# An antibody Fv against the helix of dodecin

Let's begin with the surface that the antibody covered: the exposed face of a helix, rich in arginine and lysine, together with the loop that follows it and a little of a neighboring strand. It belongs to dodecin, the flavin and coenzyme A sequestration protein.

Here is the target sequence: MSDNVYKSVELTGSSETSQEDAVRKAIREASKSIAHMRWFQVTGVRGHIEDNEVAHWQVTVKIGFTLDEK

And here is the starting Fv: VH: QVQLPESGPRLVKPSETLSLTCSVSGESVTNSGFDWTWIRQHPGKGLEWIGNIWNPEVIEYSPSLKTRLTISIDTSKNQFYLRLNSATAADTAVYYCARMLLNKAKKELDDDDRDVWGQGTTVTVSS VL: DIVMTQSPLSLPVTPGEPASISCRSSQSLLNIFGHNFLDWYLQKPGQSPQLLIYLASNRDSGVPDRFSGSGSGTYFTLKISRVEAEDVGVYYCMQSVQAPDTFGQGTKVEIK

The predicted pose of the binder on its target:
């Protein structure tokens, strides 16, 4: 049924504000070089703790894209 | 045809806020294929990147300006903005806004994909 | 911050002769996908900068073929095979592999 073959890359985004923002930054970076990104999968979440607070989020994502080399 | 005229006060007093508007015509500021960018050029000097905004609102700031700097977007007016608090004479420059293509590596670039710069506006910070 | 160093900073030329400008970065401009995020801009007198070359070696639309870019990693060259009077202005290299984006100091090309 699925006719698509996906290639994927793994990136870690970092954000002082949220996990969602960390993911957006990773997607933005990938978008500079990759067209046709279709999905992402969170593969890990880490955070830096400073003074008993979350200082920043680190979210690792796998980003899937189709091979569309015409 | 995409155009990005800059506007705002040409004279700003020290300690006041420098505020500029980039008015975008010919396409939407919500187009996530582009960075919406501010760059300045001090008198007789080279180019300095200030920051950019990418919809869905990922913002990057020059570290040297970050504590005083806000870049924002108004999708209903199709504009994006520069605010620089606590202006000093060192902020005197020509300010440019630009639309910069994010993915220049894609194989099918067309005329709508190119970088576009505004004409620049001179802002003087002086009493 | 990635420091971009251009050479020469001033380049007087005779029309019809070749010109060459180099740009060196303090760190590699290759991203993880193998693209060199190095662009060349020309700022003609009284004008906004205009893109000439993107990703080290690709000419922007409408840029004459006398302009060519080459290099990879940390060392890049812009060449003009035969300089024309309309080519005067200040040339900048810029990296966008890592924020903050940074420019070289500029190379002023002027007719001798």
């Amino acid at each position: 049924m699925s006719d698509n073959v996906y290639k994927s890359v793994e990136l870690t985004g970092s954000s002082e504000t949220s996990q969602e923002d960390a993911v957006r930054k990773a997607i933005r970076e990938a978008s500079k070089s990759i067209a046709h990104m279709r999905w992402f999968q969170v593969t890990g979440v880490r955070g830096h703790i400073e003074d008993n607070e979350v200082a920043h989020w680190q979210v690792t994502v796998k980003i899937g894209f189709t091979l569309d080399e015409k | 045809q995409v155009q990005l005229p800059e506007s705002g006060p040409r004279l700003v007093k020290p300690s006041e806020t420098l505020s500029l508007t980039c008015s975008v015509s010919g396409e939407s500021v919500t187009n996530s294929g582009f960075d919406w960018t501010w760059i300045r050029q001090h008198p007789g000097k080279g180019l300095e990147w200030i920051g950019n905004i990418w919809n869905p609102e990922v913002i990057e700031y020059s570290p040297s300006l970050k504590t005083r700097l806000t870049i924002s977007i108004d999708t209903s007016k199709n504009q994006f903005y520069l605010r620089l608090n606590s202006a000093t004479a060192a902020d005197t420059a020509v300010y440019y806004c630009a639309r910069m293509l994010l993915n220049k590596a894609k194989k099918e670039l067309d005329d709508d994909d190119r970088d576009v710069w505004g004409q620049g506006t001179t802002v003087t910070v002086s009493s | 911050d990635i420091v971009m160093t251009q050479s020469p900073l001033s380049l007087p030329v005779t029309p019809g002769e070749p010109a060459s400008i180099s740009c060196r970065s303090s760190q590699s401009l290759l991203n993880i996908f193998g693209h060199n995020f190095l662009d060349w801009y020309l700022q003609k007198p009284g004008q906004s900068p205009q893109l000439l070359i993107y990703l080290a070696s690709n000419r922007d639309s409408g840029v004459p073929d006398r302009f060519s870019g080459s290099g990879s990693g940390t060392y890049f060259t812009l060449k003009i095979s035969r300089v024309e009077a309309e080519d005067v202005g200040v040339y900048y290299c810029m990296q966008s592999v890592q924020a903050p984006d940074t420019f070289g100091q500029g190379t002023k090309v002027e007719i001798k």

I'll mark antibody residues HC for the heavy chain and LC for the light chain, numbered sequentially along each, and any residue without a label is dodecin's. All the structures and outcomes you'll hear about came from a structure prediction model, and real binding may differ.

At the start, R28, in the middle of the helix, formed salt bridges with HC D35 and HC E60, while HC W54 and HC V58 lay against it. Farther along, HC L102, HC N103 and LC F37 surrounded K32. At the end of the helix, S33 was hydrogen bonded to LC N31 and LC H35, and LC F33 covered V9, S33 and I34.

A script chose the mutations. Each mutant was built on the best design so far, which I'll call the current lead, and compared with it.

## The end of the helix and LC CDR1

The first mutant combined HC D35->G, HC L102->V, LC N31->E and LC S96->A, and it was far less likely to bind, by the model. Glycine removed the carboxylate that had paired with R28, and valine shortened the side chain resting on K32. Glutamate replaced the amide bonded to S33, while LC S96 had only grazed K32. The model could not place this mutant reliably, so we have no new contacts to inspect and cannot single out a mutation.

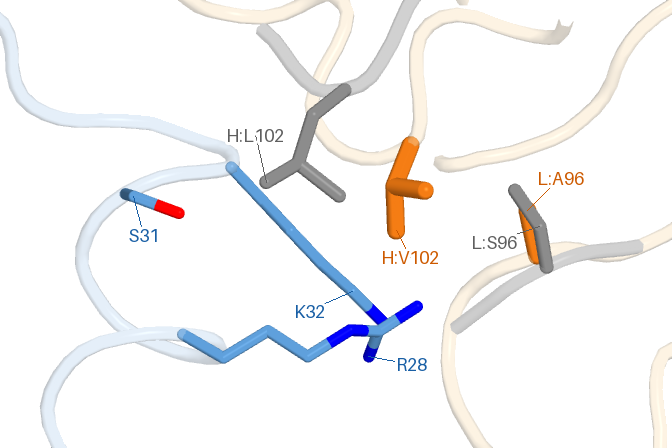
HC L102->V and LC S96->A are shown near R28, S31 and K32, with the mutant laid onto the earlier design's pose, old side chains in gray, new ones in orange and target residues in blue. Dashes in these pictures mark polar contacts in a single prediction; the text counts only contacts that most of the models share.

Next came LC F33->D on its own, which gave a much poorer predicted binder. The phenylalanine had spanned V9, S33 and I34, where the helix ends beside the strand, and with aspartate no dependable pose emerged. Valine and isoleucine offer a carboxylate nothing in return for the water it sheds, so I infer that this patch favored a nonpolar cover.

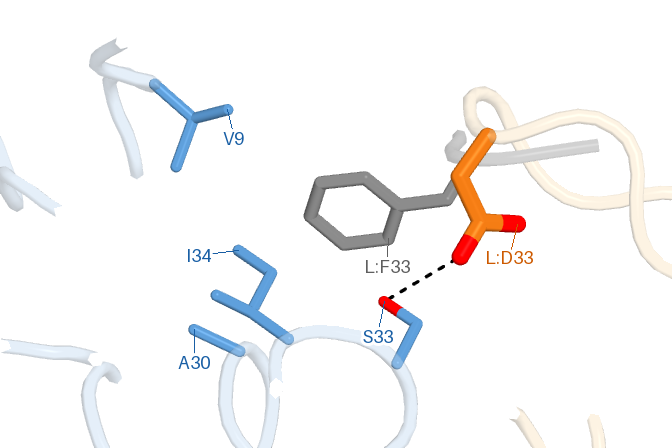
LC F33->D is shown with V9, A30, S33 and I34.

With HC V58->T, HC E60->Q, LC N31->F and LC F37->Y together, the modelled chance of binding fell sharply. In the heavy chain, a hydroxyl entered the contact with R24 and R28, and a charge that had paired with R28 disappeared. In the light chain, the amide bonded to S33 became a bulky ring, and the ring on K32 acquired a hydroxyl. The pose was too uncertain to tell which mattered, and the starting design remained the current lead.

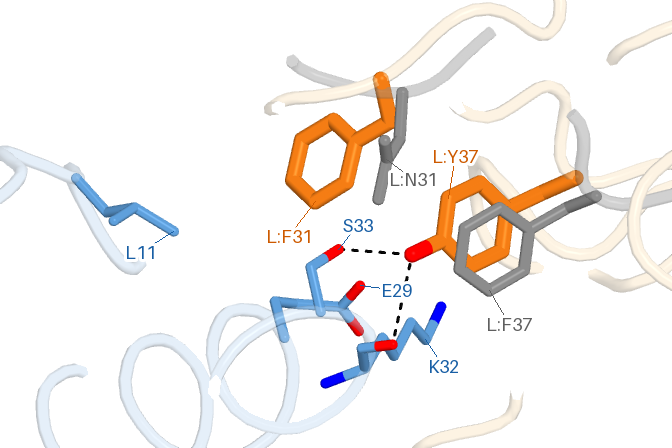
LC F37->Y and LC N31->F appear with L11, E29, K32 and S33.

## The loops around R28

Now take LC A99->D, a single mutation in LC CDR3 that made a better predicted binder. The alanine had made no lasting contact, whereas the aspartate formed a salt bridge with R28. HC E60 lost its own bridge to that arginine, so R28 in effect changed partners, and the new arrangement presumably suited its guanidinium group better.

This mutant became the current lead. In its model, HC W54 also reached I27, HC V58 lay on R24 and K25, and the backbone of LC S96 was hydrogen bonded to K32.

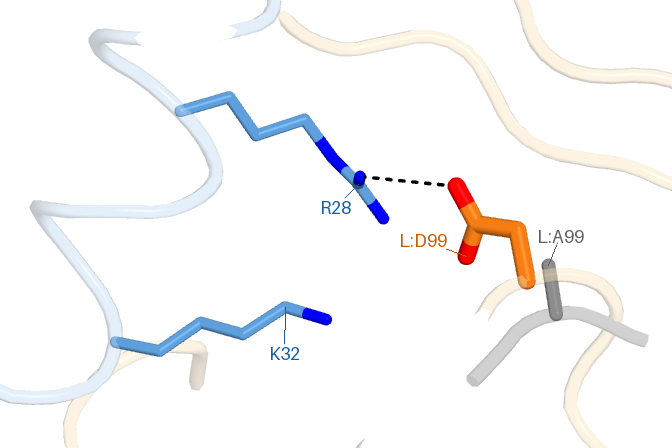
LC A99->D is drawn beside R28 and K32.

HC W54->H, HC P56->D and HC K104->E, tried as a set, left the antibody much less likely to bind, by the model. The broad tryptophan ring had rested on I27 and R28, and histidine is smaller and more polar. HC P56 had no regular partner and HC K104 only brushed K32, which makes the tryptophan the natural suspect. But no reliable pose came back, and replacing a proline or reversing a charge can also disturb a loop.

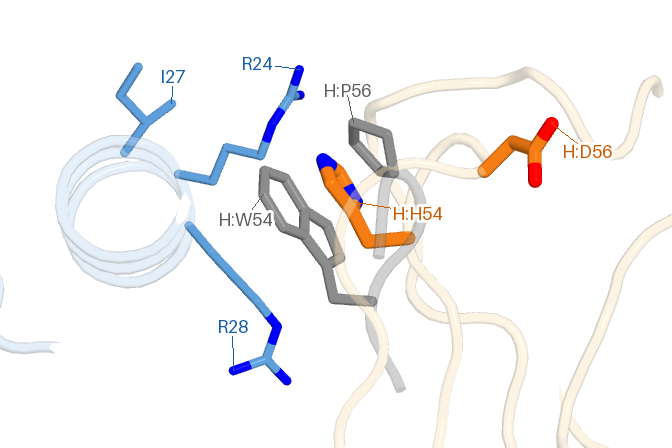
HC W54->H and HC P56->D are shown with R24, I27 and R28.

The following mutant carried HC V58->I, HC N103->P, LC S96->L and LC D99->G, and it was a far poorer predicted binder. It added bulk against R24 and K25, put a rigid proline where asparagine had met K32 and S33, and enlarged the residue whose backbone bonded to K32. It also gave up the LC D99 salt bridge with R28. Any of these could have contributed, and the model settled on no convincing arrangement.

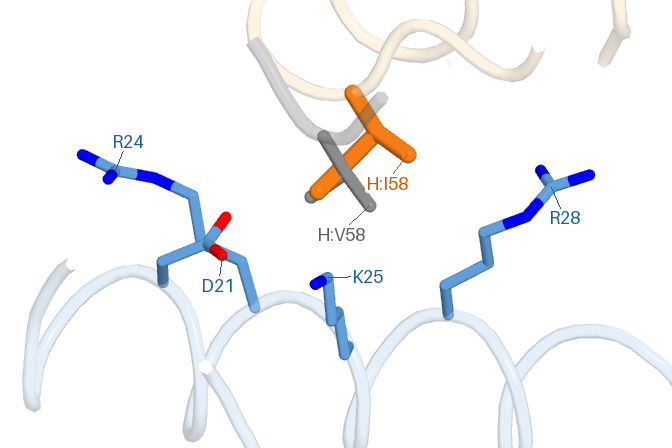
HC V58->I appears among D21, R24, K25 and R28.

HC N103->S alone made binding less likely in the prediction. The asparagine had lain against K32 and S33, and the serine exchanged that packing for a hydrogen bond to the backbone of S31. So a hydrogen bond gained did not make a better design here, probably because the shorter side chain left the end of the helix less well covered.

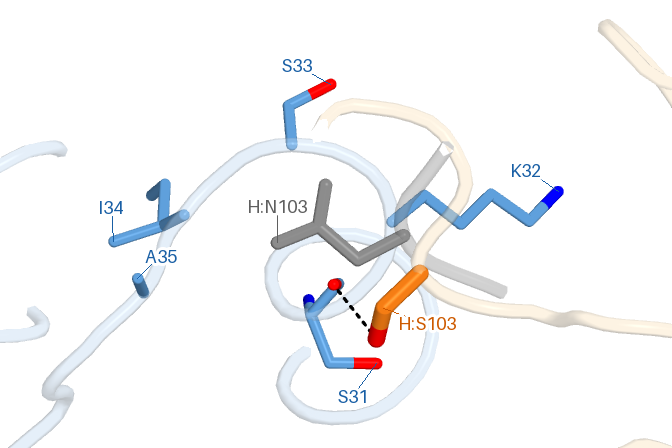
HC N103->S is shown by the target stretch from S31 to A35.

Then came HC N52->S, HC I59->F, HC E60->D and HC L102->F, and the result was a much poorer predicted binder. The first three positions had only skimmed K25 or R28, whereas HC L102 had sat against both R28 and K32. A rigid phenyl ring may have fitted badly between those long side chains, but without a trustworthy pose or a separate test, that stayed a guess.

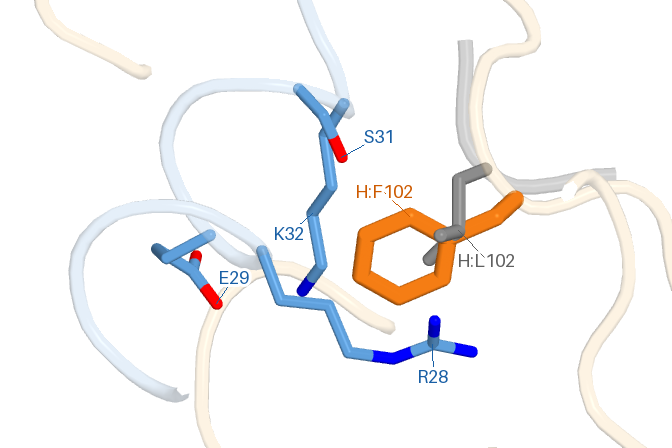
HC L102->F is drawn with R28, E29, S31 and K32.

The mutant with HC D35->E, HC E60->Q, HC R114->K and LC D101->Y was more likely to bind, by the model. HC E35 kept the salt bridge to R28 with a longer side chain. HC Q60 packed against R28, which the glutamate had by then only grazed. LC Y101 hydrogen bonded to both R28 and K32, where the aspartate had reached nothing consistently. HC position 114 stayed out of contact, and HC L102 shifted from R28 toward S31.

The tyrosine is an appealing explanation, since its long ring can carry a hydroxyl out to both basic residues, but it was not tested alone. Notice, too, that HC E60->Q had earlier been part of a much poorer predicted binder, so a group's outcome does not judge each member. All four mutations were carried forward.

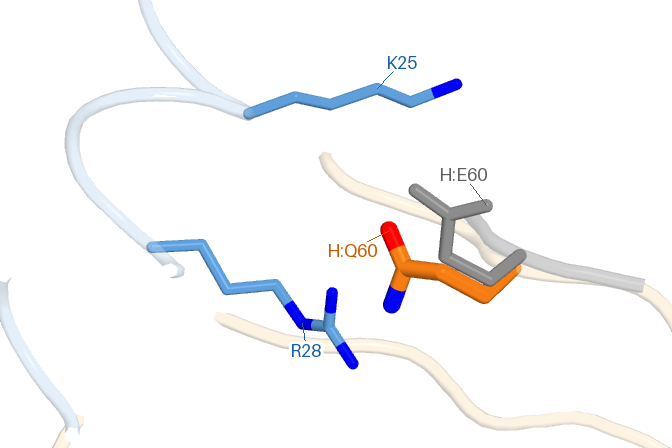
HC E60->Q is shown next to K25 and R28.

## The flanks at R24 and K32

HC E57->Y, HC V58->E and LC D99->R produced a mutant far less likely to bind, by the model. HC E57 had formed a salt bridge with R24, and the tyrosine found no stable partner. HC E58 left the valine's place on R24 and K25 and packed on R28, with its negative charge close to that of D21. LC R99 made no lasting contact where the aspartate had paired with R28.

Elsewhere, HC W54 left I27, LC Y101 lost its bond to R28, and a salt bridge from HC K66, in the framework, to E16 broke. New contacts with L11, A30 and D68 suggest that the antibody had shifted, plausibly because like charges now faced each other.

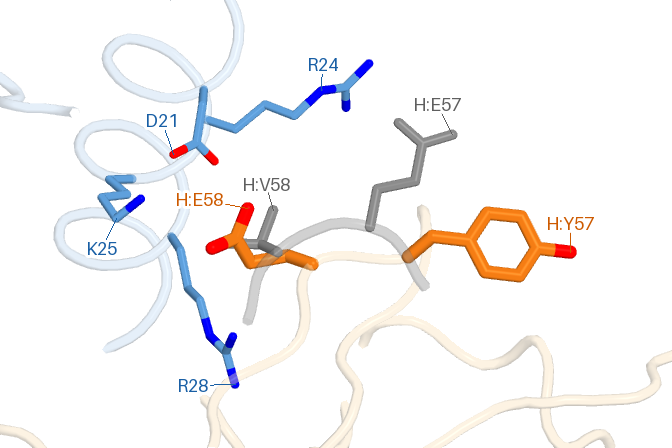
HC V58->E and HC E57->Y appear with D21, R24, K25 and R28.

Combining HC N103->H, HC K104->E, LC V97->A and LC Y101->F also gave a far poorer predicted binder. Phenylalanine lacked the hydroxyl that had bonded to R28 and K32, and histidine altered the shape lying on K32 and S33. HC K104 had been at the fringe of K32, and LC V97 at the fringe of E29 and K32. The lost hydroxyl is a reasonable suspect, although the model offered no firm pose to check it against.

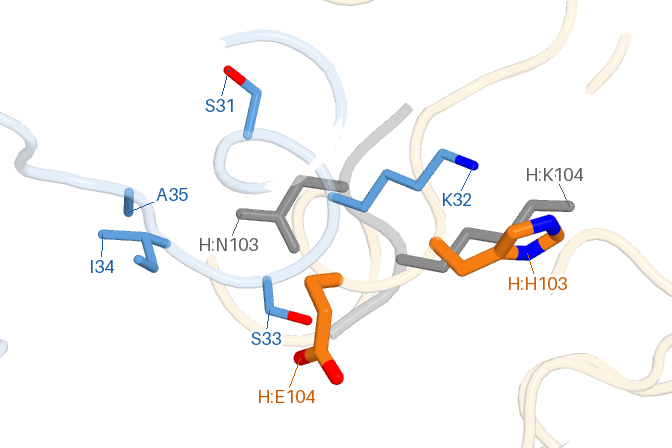
HC N103->H and HC K104->E are shown near S31 to A35, with the mutant laid onto the earlier design's pose.

On its own, LC F37->I lowered the modelled likelihood of binding. The phenylalanine had lain against K32, and the isoleucine no longer held any contact with the target. Lysine has a long hydrocarbon stem that can rest on a flat ring, and a shorter, branched side chain apparently could not reach it, despite being nonpolar too.

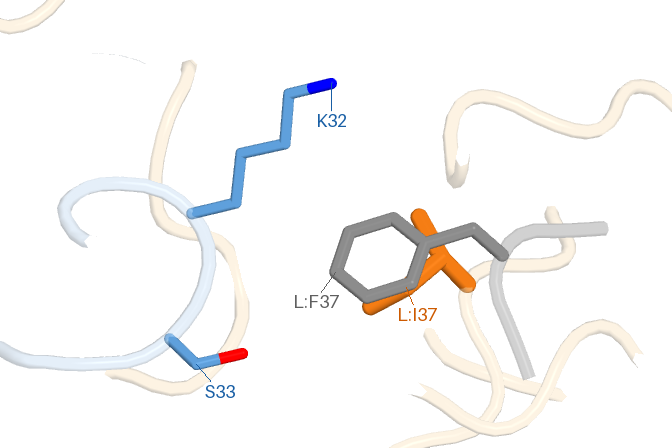
LC F37->I is drawn with K32 and S33.

HC P56->T, HC E57->T and LC H35->Y together yielded a better predicted binder. HC position 56 remained away from the target. HC T57 replaced the salt bridge to R24 with a hydrogen bond, and LC Y35 packed on S33 where the histidine had hydrogen bonded to it. An exposed salt bridge often contributes little, and a larger ring may have covered S33 better, but the contacts don't clearly explain the gain. This mutant became the current lead, with all three mutations.

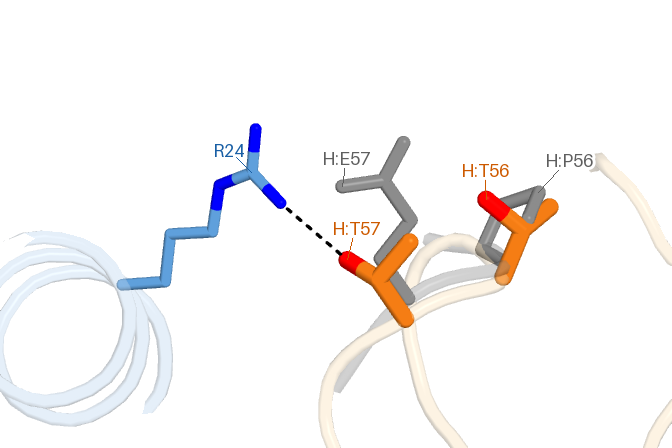
HC E57->T and HC P56->T are shown with R24.

## HC CDR3 and the light chain near K32 and S33

With HC L102->P, LC F37->Y and LC D99->N, the antibody was much less likely to bind, by the model. The proline only brushed K32, where leucine had covered S31 and K32. LC Y37 kept its packing on K32 and added hydrogen bonds to S33 and the K32 backbone. The neutral LC N99 lost hold of R28.

HC E35, HC N52 and HC Q60 made new contacts with R28, but LC Y101 lost its bond to it, and HC N103 came off S33. The added hydrogen bonds evidently did not make up for what was lost.

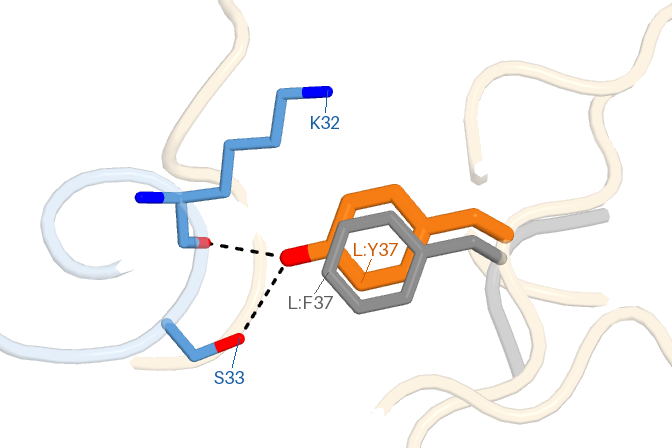
LC F37->Y appears beside K32 and S33.

Another mutant carried LC F37->Y, LC S96->E, LC V97->F and LC D99->Y, and it too was a far poorer predicted binder. LC Y37 again bonded to S33 and the K32 backbone, this time without the packing on K32. LC E96 lost the serine's backbone bond to K32, and LC F97 merely grazed E29. LC Y99 packed on R28 and hydrogen bonded to it, but could not supply a salt bridge.

HC E35 and HC N52 gained contacts with R28, while HC Q60 and LC Y101 lost theirs. Like the previous mutant, this one combined tyrosine at LC 37 with loss of the charge at LC 99, so we can't separate those effects.

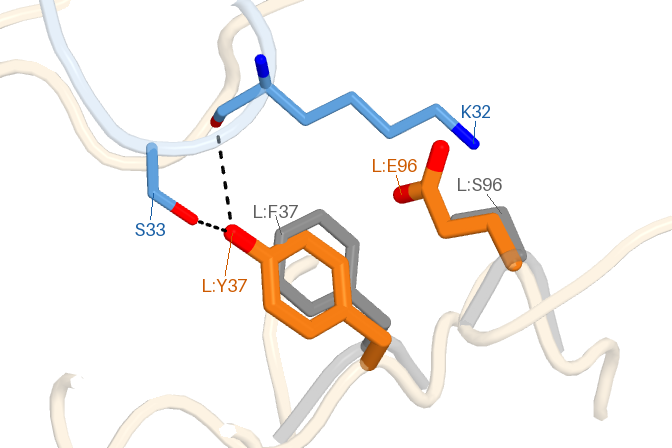
LC F37->Y and LC S96->E are drawn with K32 and S33.

HC L101->F left the predicted chance of binding essentially unchanged. Neither side chain had a steady contact with dodecin, which probably explains the tolerance. Nearby, HC A105 came to rest on S33 without a clear benefit, and the current lead kept its leucine.

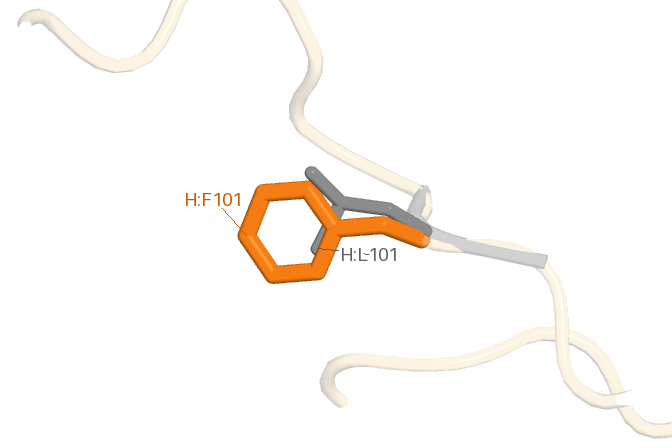
HC L101->F is shown with no target residue close enough to be drawn.

LC Y35->F made neither a better nor a poorer predicted binder. Both rings packed on S33, which suggests that the ring provided the contact and the hydroxyl was dispensable. The tyrosine stayed.

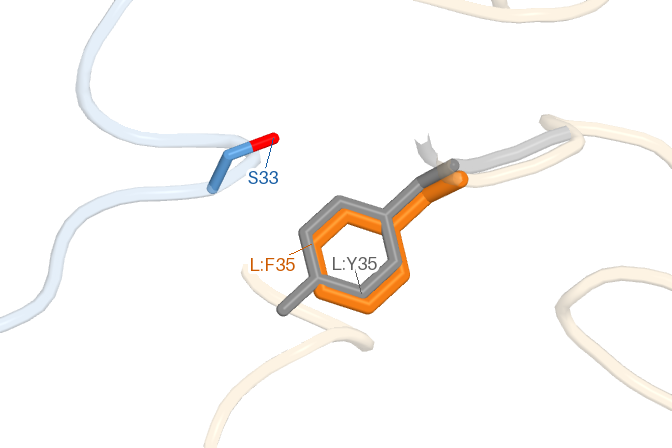
LC Y35->F is drawn beside S33.

## The interface as a whole

The best design overall was the lead that emerged from HC P56->T, HC E57->T and LC H35->Y. It also carried LC A99->D, HC D35->E, HC E60->Q, HC R114->K and LC D101->Y. It was a far better predicted binder than the starting Fv, and the model was confident of its interface.

Here is its sequence: VH: QVQLPESGPRLVKPSETLSLTCSVSGESVTNSGFEWTWIRQHPGKGLEWIGNIWNTTVIQYSPSLKTRLTISIDTSKNQFYLRLNSATAADTAVYYCARMLLNKAKKELDDDDKDVWGQGTTVTVSS VL: DIVMTQSPLSLPVTPGEPASISCRSSQSLLNIFGYNFLDWYLQKPGQSPQLLIYLASNRDSGVPDRFSGSGSGTYFTLKISRVEAEDVGVYYCMQSVQDPYTFGQGTKVEIK

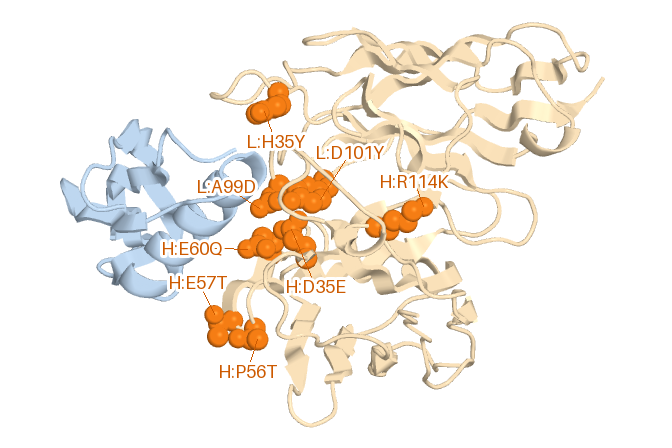
The whole final complex is shown with the target in pale blue, the binder in pale orange and the side chains that differ from the start as orange spheres.

So what did this target want? The predictions favored a binder built around R28, with acidic side chains at HC 35 and LC 99, tryptophan at HC 54 across I27 and R28, and glutamine at HC 60 alongside. Tyrosine at LC 101 linked R28 to K32. Of these choices, only the aspartate at LC 99 was tested alone, and every mutant that later replaced it was a much poorer predicted binder, though always with other mutations present.

Toward the end of the helix, the predictions favored covering the surface. That meant phenylalanine at LC 37 on K32, leucine at HC 102 and asparagine at HC 103 along S31 to S33, and a large nonpolar side chain at LC 33 over V9 and I34. Either tyrosine or phenylalanine served at LC 35, with LC N31 hydrogen bonded to S33. On the other flank, HC T57 and HC V58 met R24, and HC K66 paired with E16.

The clearest things to avoid, by the model, were an acid at LC 33 and shorter side chains at LC 37 or HC 103. With less certainty, the predictions also argued against an acid near D21, a positive charge facing R28, and giving up packing or the LC D99 salt bridge in exchange for extra hydrogen bonds.